Q: What is the target?

A: MraZ, a transcriptional regulator from Clostridia, paired here with an 84-residue minibinder. All structures and binding effects are computed estimates that only experiments could confirm.

Q: The target sequence is: MFMGEYNHIIDAKGRIIVPSKFRDSLGEHFVVTVGLDGCLFVYPNEEWQHFVEQLKNLPGNKEARQLQRYFMAGAADCEVDKQGRILIPGNLRQHAGLDKDIVFVGVLSKIEIWSKERWESNSYDNMDEIADHMSEFGLSF

The starting binder is: GLSLEEQIDAASDDMTPEEFEESASLYLPVHQYGRAVEEARGNPSGLSREERDRRLAEAKANYRQARPLYEAAARRILDRIARQ

Backbone model:
Amino acid sequence: MFMGEYNHIIDAKGRIIVPSKFRDSLGEHFVVTVGLDGCLFVYPNEEWQHFVEQLKNLPGNKEARQLQRYFMAGAADCEVDKQGRILIPGNLRQHAGLDKDIVFVGVLSKIEIWSKERWESNSYDNMDEIADHMSEFGLSF
Amino acid sequence: GLSLEEQIDAASDDMTPEEFEESASLYLPVHQYGRAVEEARGNPSGLSREERDRRLAEAKANYRQARPLYEAAARRILDRIARQ
């Protein structure tokens, strides 16, 4: 399980230190792919396989094929080096606008990688409304 | 010989996490303003000579401020690594 925010800096070659809090659960080999809302998704291998099974089980329609194409074509196998860093491929850096200040965000079974600029542009102004709406689905606070 | 950047790159596996982020942080504006100098000289947008010259001078000034900070940190890091 991943939670919390951790700030790091990407170098000119696309290397970033992985937060020490995330390293054990992430493992040495994992998958980075395009995320939603302009970030990257990072999956430990077991969670990646679980996500792929969900993609496989979508109904055979245009939206399902688009989601499958989006996440699978964007995916890269990554590993942590001896110094605790990962190399983010250039296309993924471009997708997420990774330029200097980076935020790693733990989100349950996966990690998200954000540019700090994009992360700070997120609004929580309507979070009470969202929480009320989600209460209809059994979430209690 | 190797440029300072190439020496840092060759030594990157011997840096501490703090040294890695320090050098990365200081190099980013060096890279950014170096690109700005190249872009102003090439003038791909077709700016007037006065606007091009102003952008070139600004980029050069910013580069001159950023570069010594990077060089000082990079040389300190390389000196530490060489002593091990």
């Amino acid at each position: 399980m991943f939670m919390g925010e951790y700030n790091h800096i990407i170098d000119a070659k696309g290397r970033i230190i992985v937060p020490s809090k995330f390293r054990d659960s992430l493992g040495e080999h994992f998958v980075v792919t395009v995320g939603l809302d302009g970030c990257l998704f990072v999956y430990p291998n077991e969670e990646w396989q679980h996500f792929v099974e969900q993609l496989k089980n979508l109904p055979g329609n245009k939206e399902a094929r688009q989601l499958q194409r989006y996440f699978m074509a964007g995916a890269a196998d990554c590993e942590v080096d001896k110094q605790g860093r990962i190399l983010i491929p250039g296309n993924l850096r471009q997708h997420a606008g990774l330029d200097k200040d980076i935020v790693f965000v733990g989100v349950l079974s996966k990690i998200e990688i954000w540019s700090k600029e994009r992360w700070e542009s997120n609004s929580y102004d309507n979070m009470d409304e969202i929480a009320d709406h989600m209460s209809e689905f059994g979430l209690s606070f | 010989g190797l440029s300072l950047e190439e020496q840092i790159d060759a030594a990157s596996d011997d840096m501490t996490p703090e040294e890695f982020e320090e050098s990365a942080s200081l190099y980013l504006p060096v890279h950014q303003y170096g690109r700005a100098v190249e872009e102003a000289r090439g003038n791909p947008s077709g700016l007037s000579r006065e606007e091009r010259d102003r952008r070139l001078a600004e980029a050069k000034a910013n580069y001159r401020q950023a570069r010594p900070l990077y060089e000082a940190a990079a040389r300190r890091i390389l000196d530490r690594i060489a002593r091990q």

Where do they meet?

A: The binder's first two helices lie against target strands and loops, where hydrophobic Ile9 and Ile17 sit among charged residues such as Asp11, Lys13, Arg15 and Arg85. Each variant is compared with the baseline, the best design so far.

Q: Binder Tyr27, in helix 2, rests against target Ala12. What happens to predicted binding if we go with Tyr27Asp?

A: It gets weaker. Aspartate hardly reaches Ala12, so losing the ring's nonpolar contact is the likely cost.

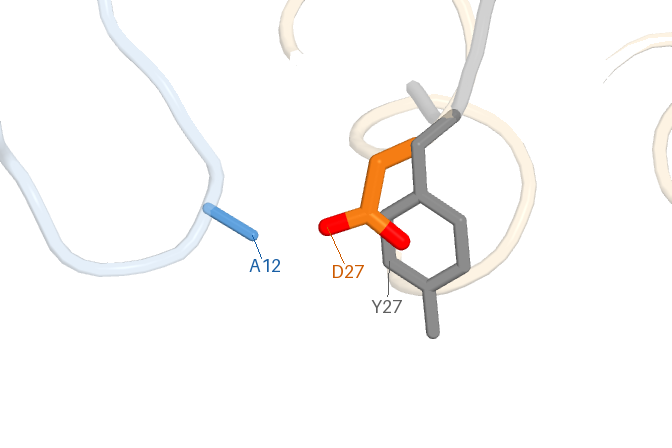
Tyr27Asp beside target Ala12, with the old side chain gray, the new one orange and target residues blue. Throughout, dashed lines are the polar contacts of just the one model drawn; only those that persist from model to model count as bonds in the text.

Q: Next door, binder Leu28 contacts target Lys100. Is the Leu28His variant predicted to be a stronger binder than the baseline, or a weaker one?

A: A stronger binder, and it becomes the baseline. Histidine keeps the Lys100 contact while touching and hydrogen bonding to target Asp99. A polar ring probably suits this charged loop better than leucine does.

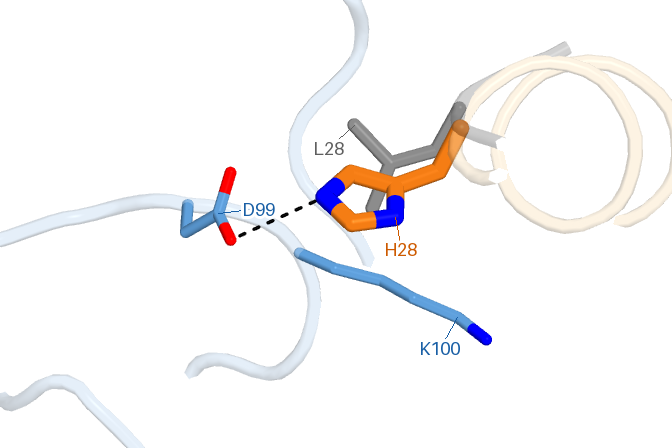
Leu28His with target Asp99 and Lys100.

Q: Binder loop residue Met15 grazes target Gln83. Glu21, in helix 2, touches target His8, Ile9 and Ile17, hydrogen bonding to His8 and the Ile9 backbone. Is modelled binding impaired by Met15Leu with Glu21Tyr?

A: Yes, severely. Leu15 still grazes Gln83, and Tyr21 keeps the other contacts but loses the bond to the Ile9 backbone. That loss is a plausible cause, though the replacements aren't tested separately.

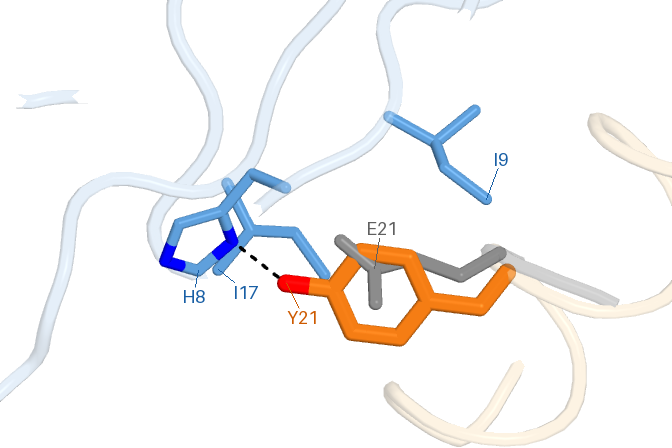
Glu21Tyr with target His8, Ile9 and Ile17.

Q: Binder Ser12, in helix 1, hydrogen bonds to target Arg15 and, through its backbone, Arg85. Phe20, in helix 2, nestles among target Asp11, Arg15, Ile17 and Arg85. Is predicted binding worse or better with Ser12Val and Phe20Tyr?

A: Much worse, with no reliable placement of the binder. Valine removes a hydroxyl and tyrosine adds one; this pair alone can't show which matters.

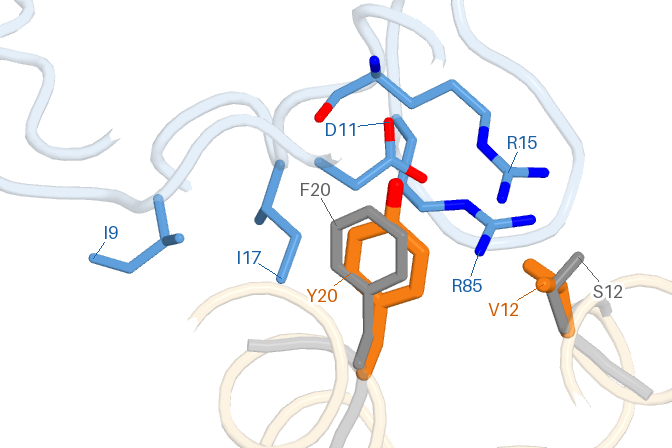
Ser12Val and Phe20Tyr overlaid on the baseline pose, near target Asp11, Arg15, Ile17 and Arg85.

Q: In the baseline, helix 1's Asp9 forms salt bridges with target Lys13 and Arg15. What is expected to happen to binding with Asp9Asn?

A: It gets far weaker, and the binding geometry becomes uncertain. Asparagine is similar in size but neutral, which suggests that the negative charge is what counts.

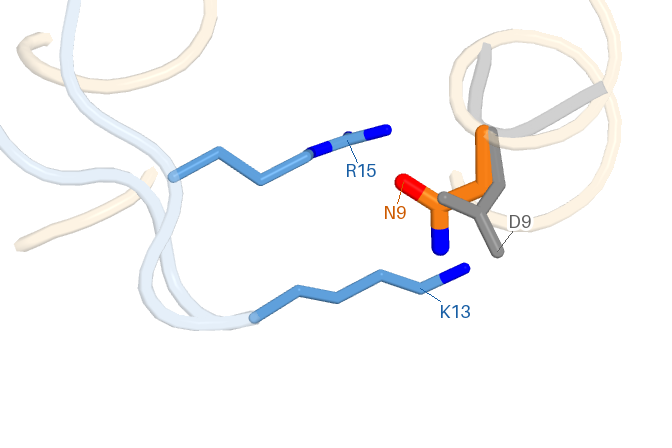
Asp9Asn overlaid on the baseline pose, near target Lys13 and Arg15.

Q: Take Phe20Tyr alone, changing the binder ring beside target Ile17 and the arginines. Which better describes the prediction: a stronger binder or a weaker one?

A: A far weaker one, without a dependable pose. The added hydroxyl is enough, perhaps because it lacks room or a hydrogen-bond partner there.

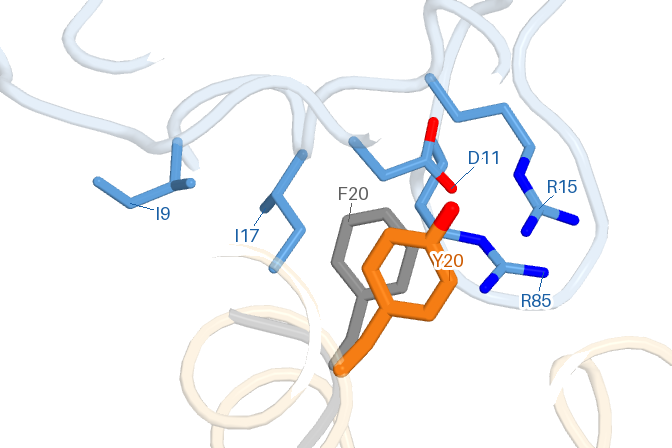
Phe20Tyr overlaid on the baseline pose, near target Asp11, Arg15, Ile17 and Arg85.

Q: Is computed binding impaired by Phe20Leu, which puts a nonaromatic side chain among those same target residues?

A: Yes, heavily, and no clear docking emerges. Hydrophobicity alone seems insufficient: leucine lacks the broad, flat face that phenylalanine can lay against arginine and isoleucine.

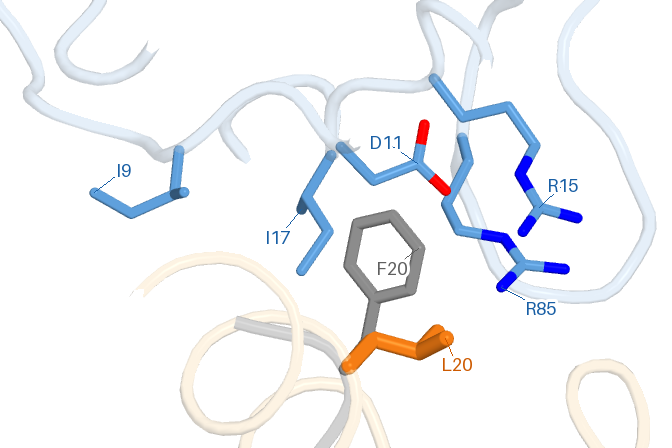
Phe20Leu overlaid on the baseline pose, near target Asp11, Arg15, Ile17 and Arg85.

Q: Binder Glu21 hydrogen bonds to target His8 and the Ile9 backbone. Is predicted binding worse or better with Glu21Lys?

A: Far worse, leaving the binder's position in doubt. Lysine reverses the charge and cannot accept hydrogen bonds, so it probably can't take over glutamate's role.

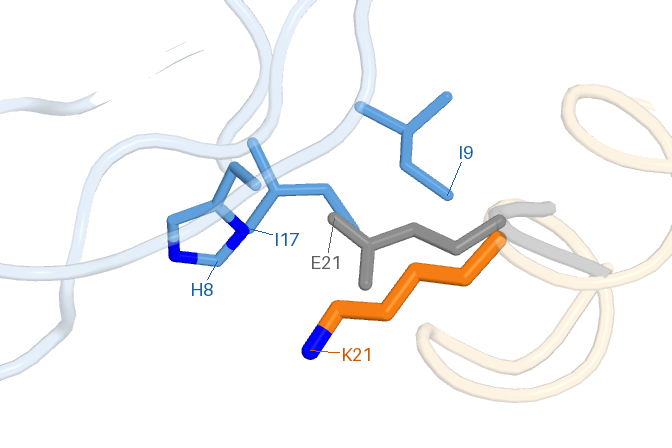
Glu21Lys with target His8, Ile9 and Ile17.

Q: Binder Ser12 bonds to target Arg15 and Arg85. Its neighbor Asp13 forms a salt bridge with target Arg85, bonds through its backbone to Gln83 and lies near the like-charged Asp81. What happens to modelled binding with Ser12Met and Asp13Asn?

A: Nothing really; it's roughly unchanged, so the baseline stays. Met12 trades the Arg15 hydrogen bond for packing, Asn13 sheds both the salt bridge and the repulsion, and the binder's Met15 backbone gains a bond to Arg85. Gains and losses may cancel.

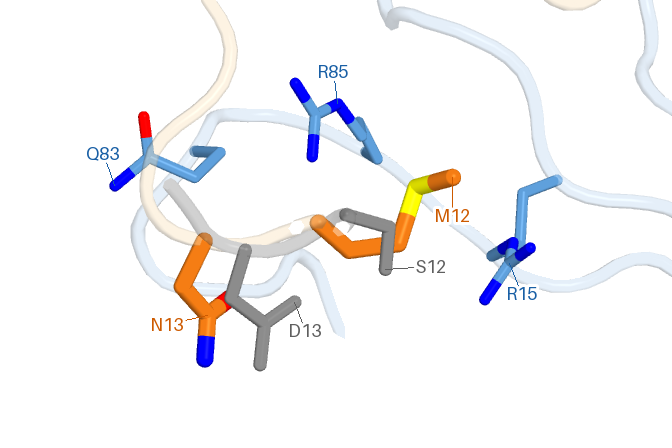
Ser12Met and Asp13Asn with target Arg15, Gln83 and Arg85.

Q: Binder Phe20 and Glu21 both touch target Ile17, with Glu21 also bonding to His8 and Ile9. Is a variant with Phe20Ile and Glu21Asp expected to be stronger or weaker?

A: Much weaker, with no trustworthy bound structure. Isoleucine lacks the ring, and aspartate may be too short for the hydrogen bonds. Either could be responsible.

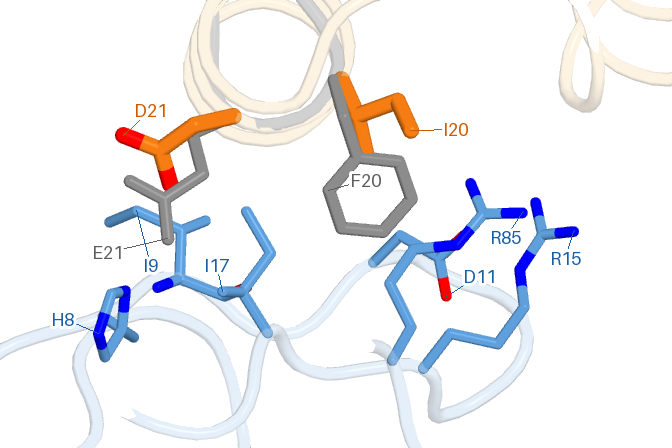
Phe20Ile and Glu21Asp overlaid on the baseline pose, near target His8, Ile9, Arg15 and Ile17.

Q: In helix 2, binder Ala24 sits against target Asp11, while Ser25 only brushes target Ile9 and Lys100. Is predicted binding impaired by Ala24Arg with Ser25Trp?

A: Yes, greatly. The pose is too uncertain to reveal contacts, but two much larger side chains might hold the helix away from the target.

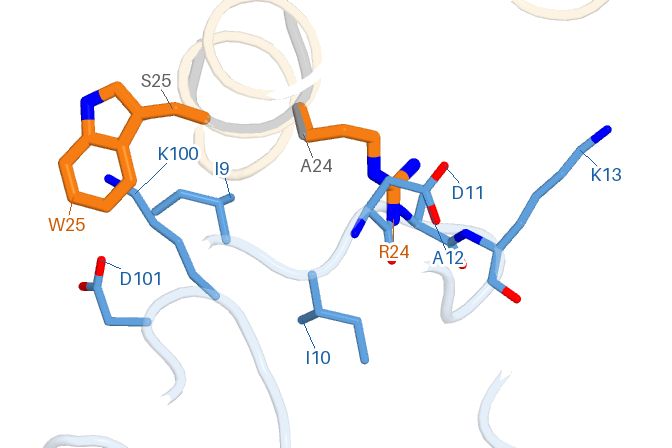
Ala24Arg and Ser25Trp overlaid on the baseline pose, near target Ile9, Asp11 and Lys100.

Q: Binder Asp9 pairs with target Lys13 and Arg15, and Met15 skims target Gln83. Is computed binding worse or better with Asp9Gly and Met15Leu?

A: Far worse, with no settled placement. Glycine removes the charge, as asparagine does, and may also loosen the helix. A contribution from Met15Leu can't be excluded.

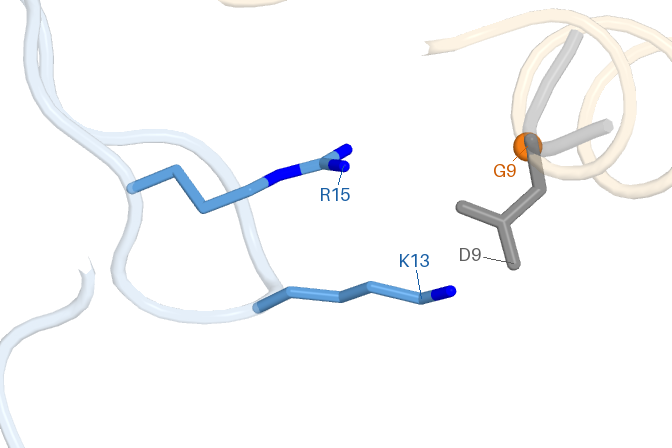
Asp9Gly overlaid on the baseline pose, near target Lys13 and Arg15.

Q: Binder Pro17, early in helix 2, scarcely reaches target Ile17. What happens to predicted binding if we go with Pro17Val?

A: It stays about the same, and the replacement isn't kept. Valine makes fuller contact with target Ile17, but binder Glu21 loses its own contact there, possibly an even trade.

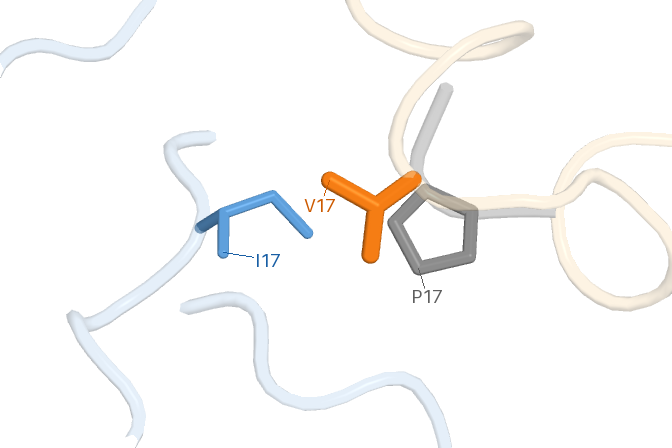
Pro17Val with target Ile17.

Q: Binder Asp13 has that salt bridge to target Arg85, close to Asp81. Does the Asp13Glu variant come out stronger or weaker?

A: Neither; it is predicted to bind equivalently, and the baseline stands. Glu13 keeps its backbone bond to target Gln83 but loses both attraction and repulsion. The salt bridge again looks dispensable.

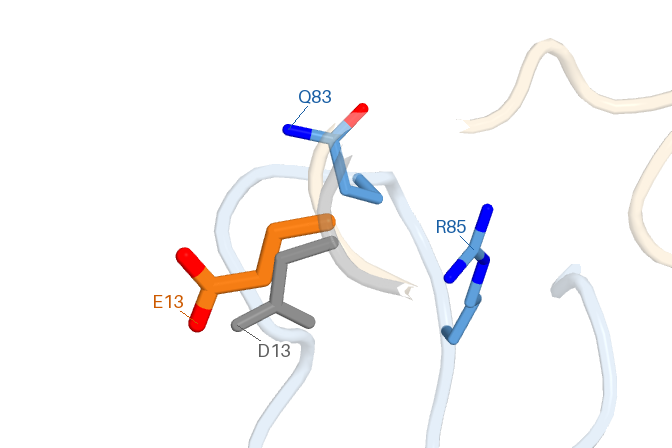
Asp13Glu with target Gln83 and Arg85.

Q: Binder Ser12 bonds to target Arg15 and Arg85, while Ser25 lies just within reach of Ile9 and Lys100. Is modelled binding impaired by Ser12Tyr with Ser25Leu?

A: Not at all; it's enhanced, and this becomes the baseline. Tyr12 gives up the Arg15 hydrogen bond but lies against both arginines, keeps its backbone bond to Arg85 and hydrogen bonds to target Asp81. Leu25 leans on Lys100.

Elsewhere, the binder's Met15 and Thr16 backbones bond to Arg85, Phe20 reaches target Ile16, and Asp13 loses its salt bridge. Fuller packing against long, basic side chains may explain the gain, but neither replacement can take sole credit.

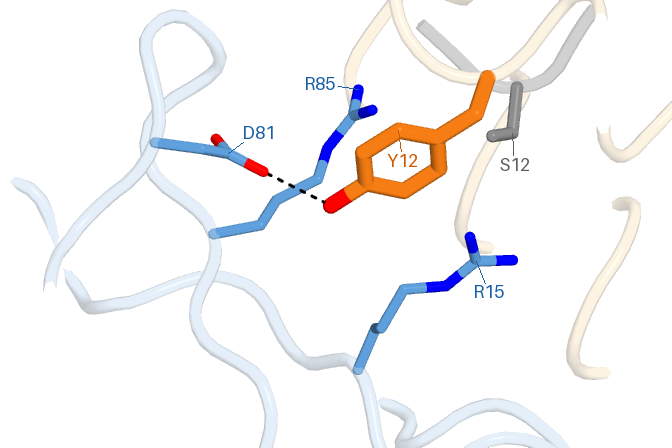
Ser12Tyr with target Arg15, Asp81 and Arg85.

Q: Binder Asp13 now has only its backbone bond to target Gln83, and His28 bonds to target Asp99 while touching Lys100. Is predicted binding worse or better with Asp13Ala and His28Arg?

A: Much worse. Ala13 keeps the backbone bond. Arg28 forms a salt bridge with Asp99 but brings positive charge close to Lys100. That repulsion is a suspect, given position 13's tolerance of other replacements, though the contacts don't fully explain so large a drop.

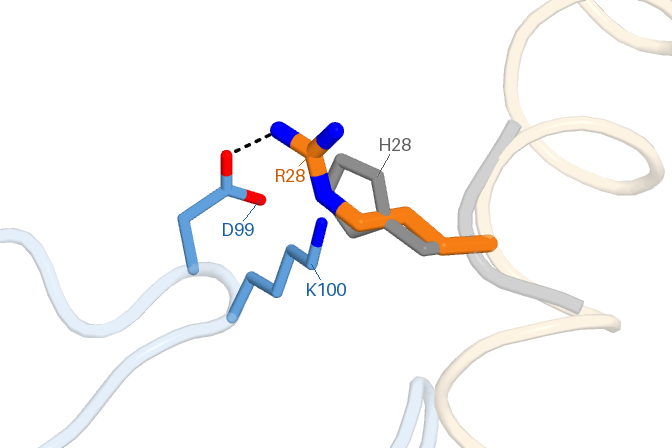
His28Arg with target Asp99 and Lys100.

Q: Binder Tyr12 and Phe20 both lie against target Arg15 and Arg85. What happens to computed binding with Tyr12Arg and Phe20Tyr?

A: It gets far weaker, and no convincing pose remains. Phe20Tyr is damaging alone in the earlier baseline and may suffice here; an arginine beside the target's arginines could add repulsion.

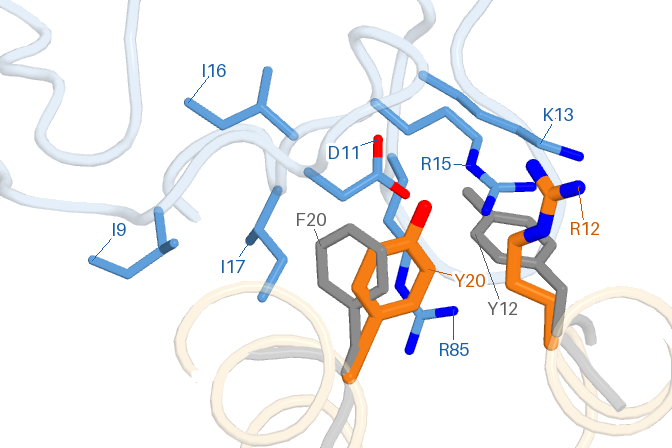
Tyr12Arg and Phe20Tyr overlaid on the baseline pose, near target Arg15, Ile16, Ile17 and Arg85.

Q: Binder Asp9 still bridges target Lys13 and Arg15, and Ala24 abuts target Asp11. With Asp9Phe and Ala24Trp, is the predicted binder stronger or weaker?

A: Far weaker, and its placement is unreliable. Lost salt bridges, crowding by tryptophan, or both could account for it.

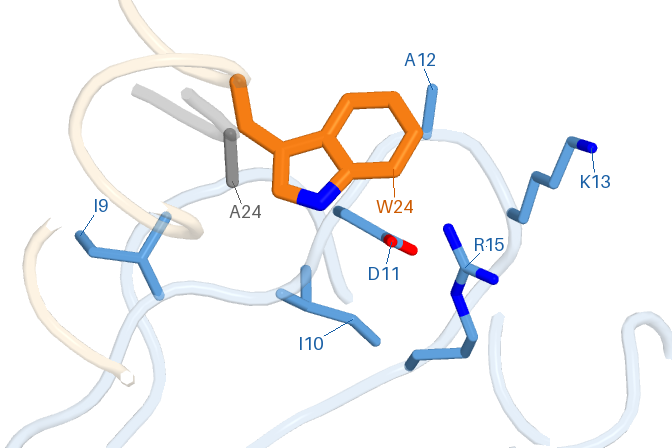
Ala24Trp overlaid on the baseline pose, near target Ile10, Asp11, Ala12 and Lys13.

Q: Which design is best overall?

A: The one carrying Ser12Tyr, Ser25Leu and Leu28His. It is predicted to bind far better than the start, with a confidently modelled interface.

Its sequence is: GLSLEEQIDAAYDDMTPEEFEESALLYHPVHQYGRAVEEARGNPSGLSREERDRRLAEAKANYRQARPLYEAAARRILDRIARQ

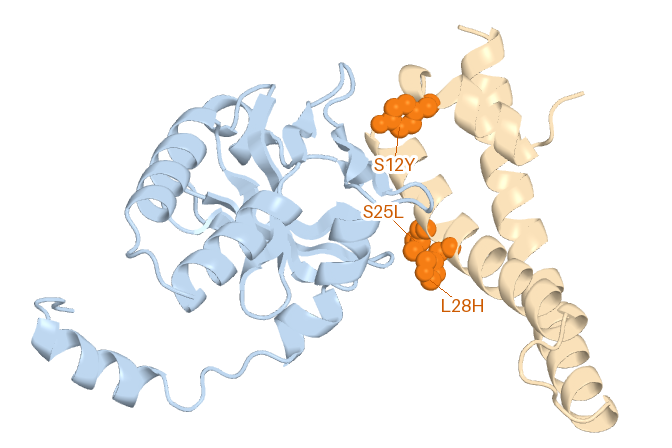
The final complex, with the target pale blue, the binder pale orange and side chains that differ from the start as orange spheres.

Q: What does this target want from a binder?

A: The predictions favor three anchors on the binder: negatively charged Asp9 facing target Lys13 and Arg15, Phe20's plain aromatic ring against target Ile17 and the arginines, and Glu21 hydrogen bonding to target His8 and the Ile9 backbone.

Around these, they favor Tyr27 over aspartate against target Ala12, polar His28 beside target Asp99, and the combination of Tyr12 on the arginines with Leu25 on target Lys100. Binder positions 13 and 17 appear more forgiving.

They argue against neutralizing position 9, shrinking Phe20 or adding a hydroxyl to it, and reversing the charge at 21. Bulk at 24 and arginine at 28 also look unfavorable, although that evidence comes only from paired replacements.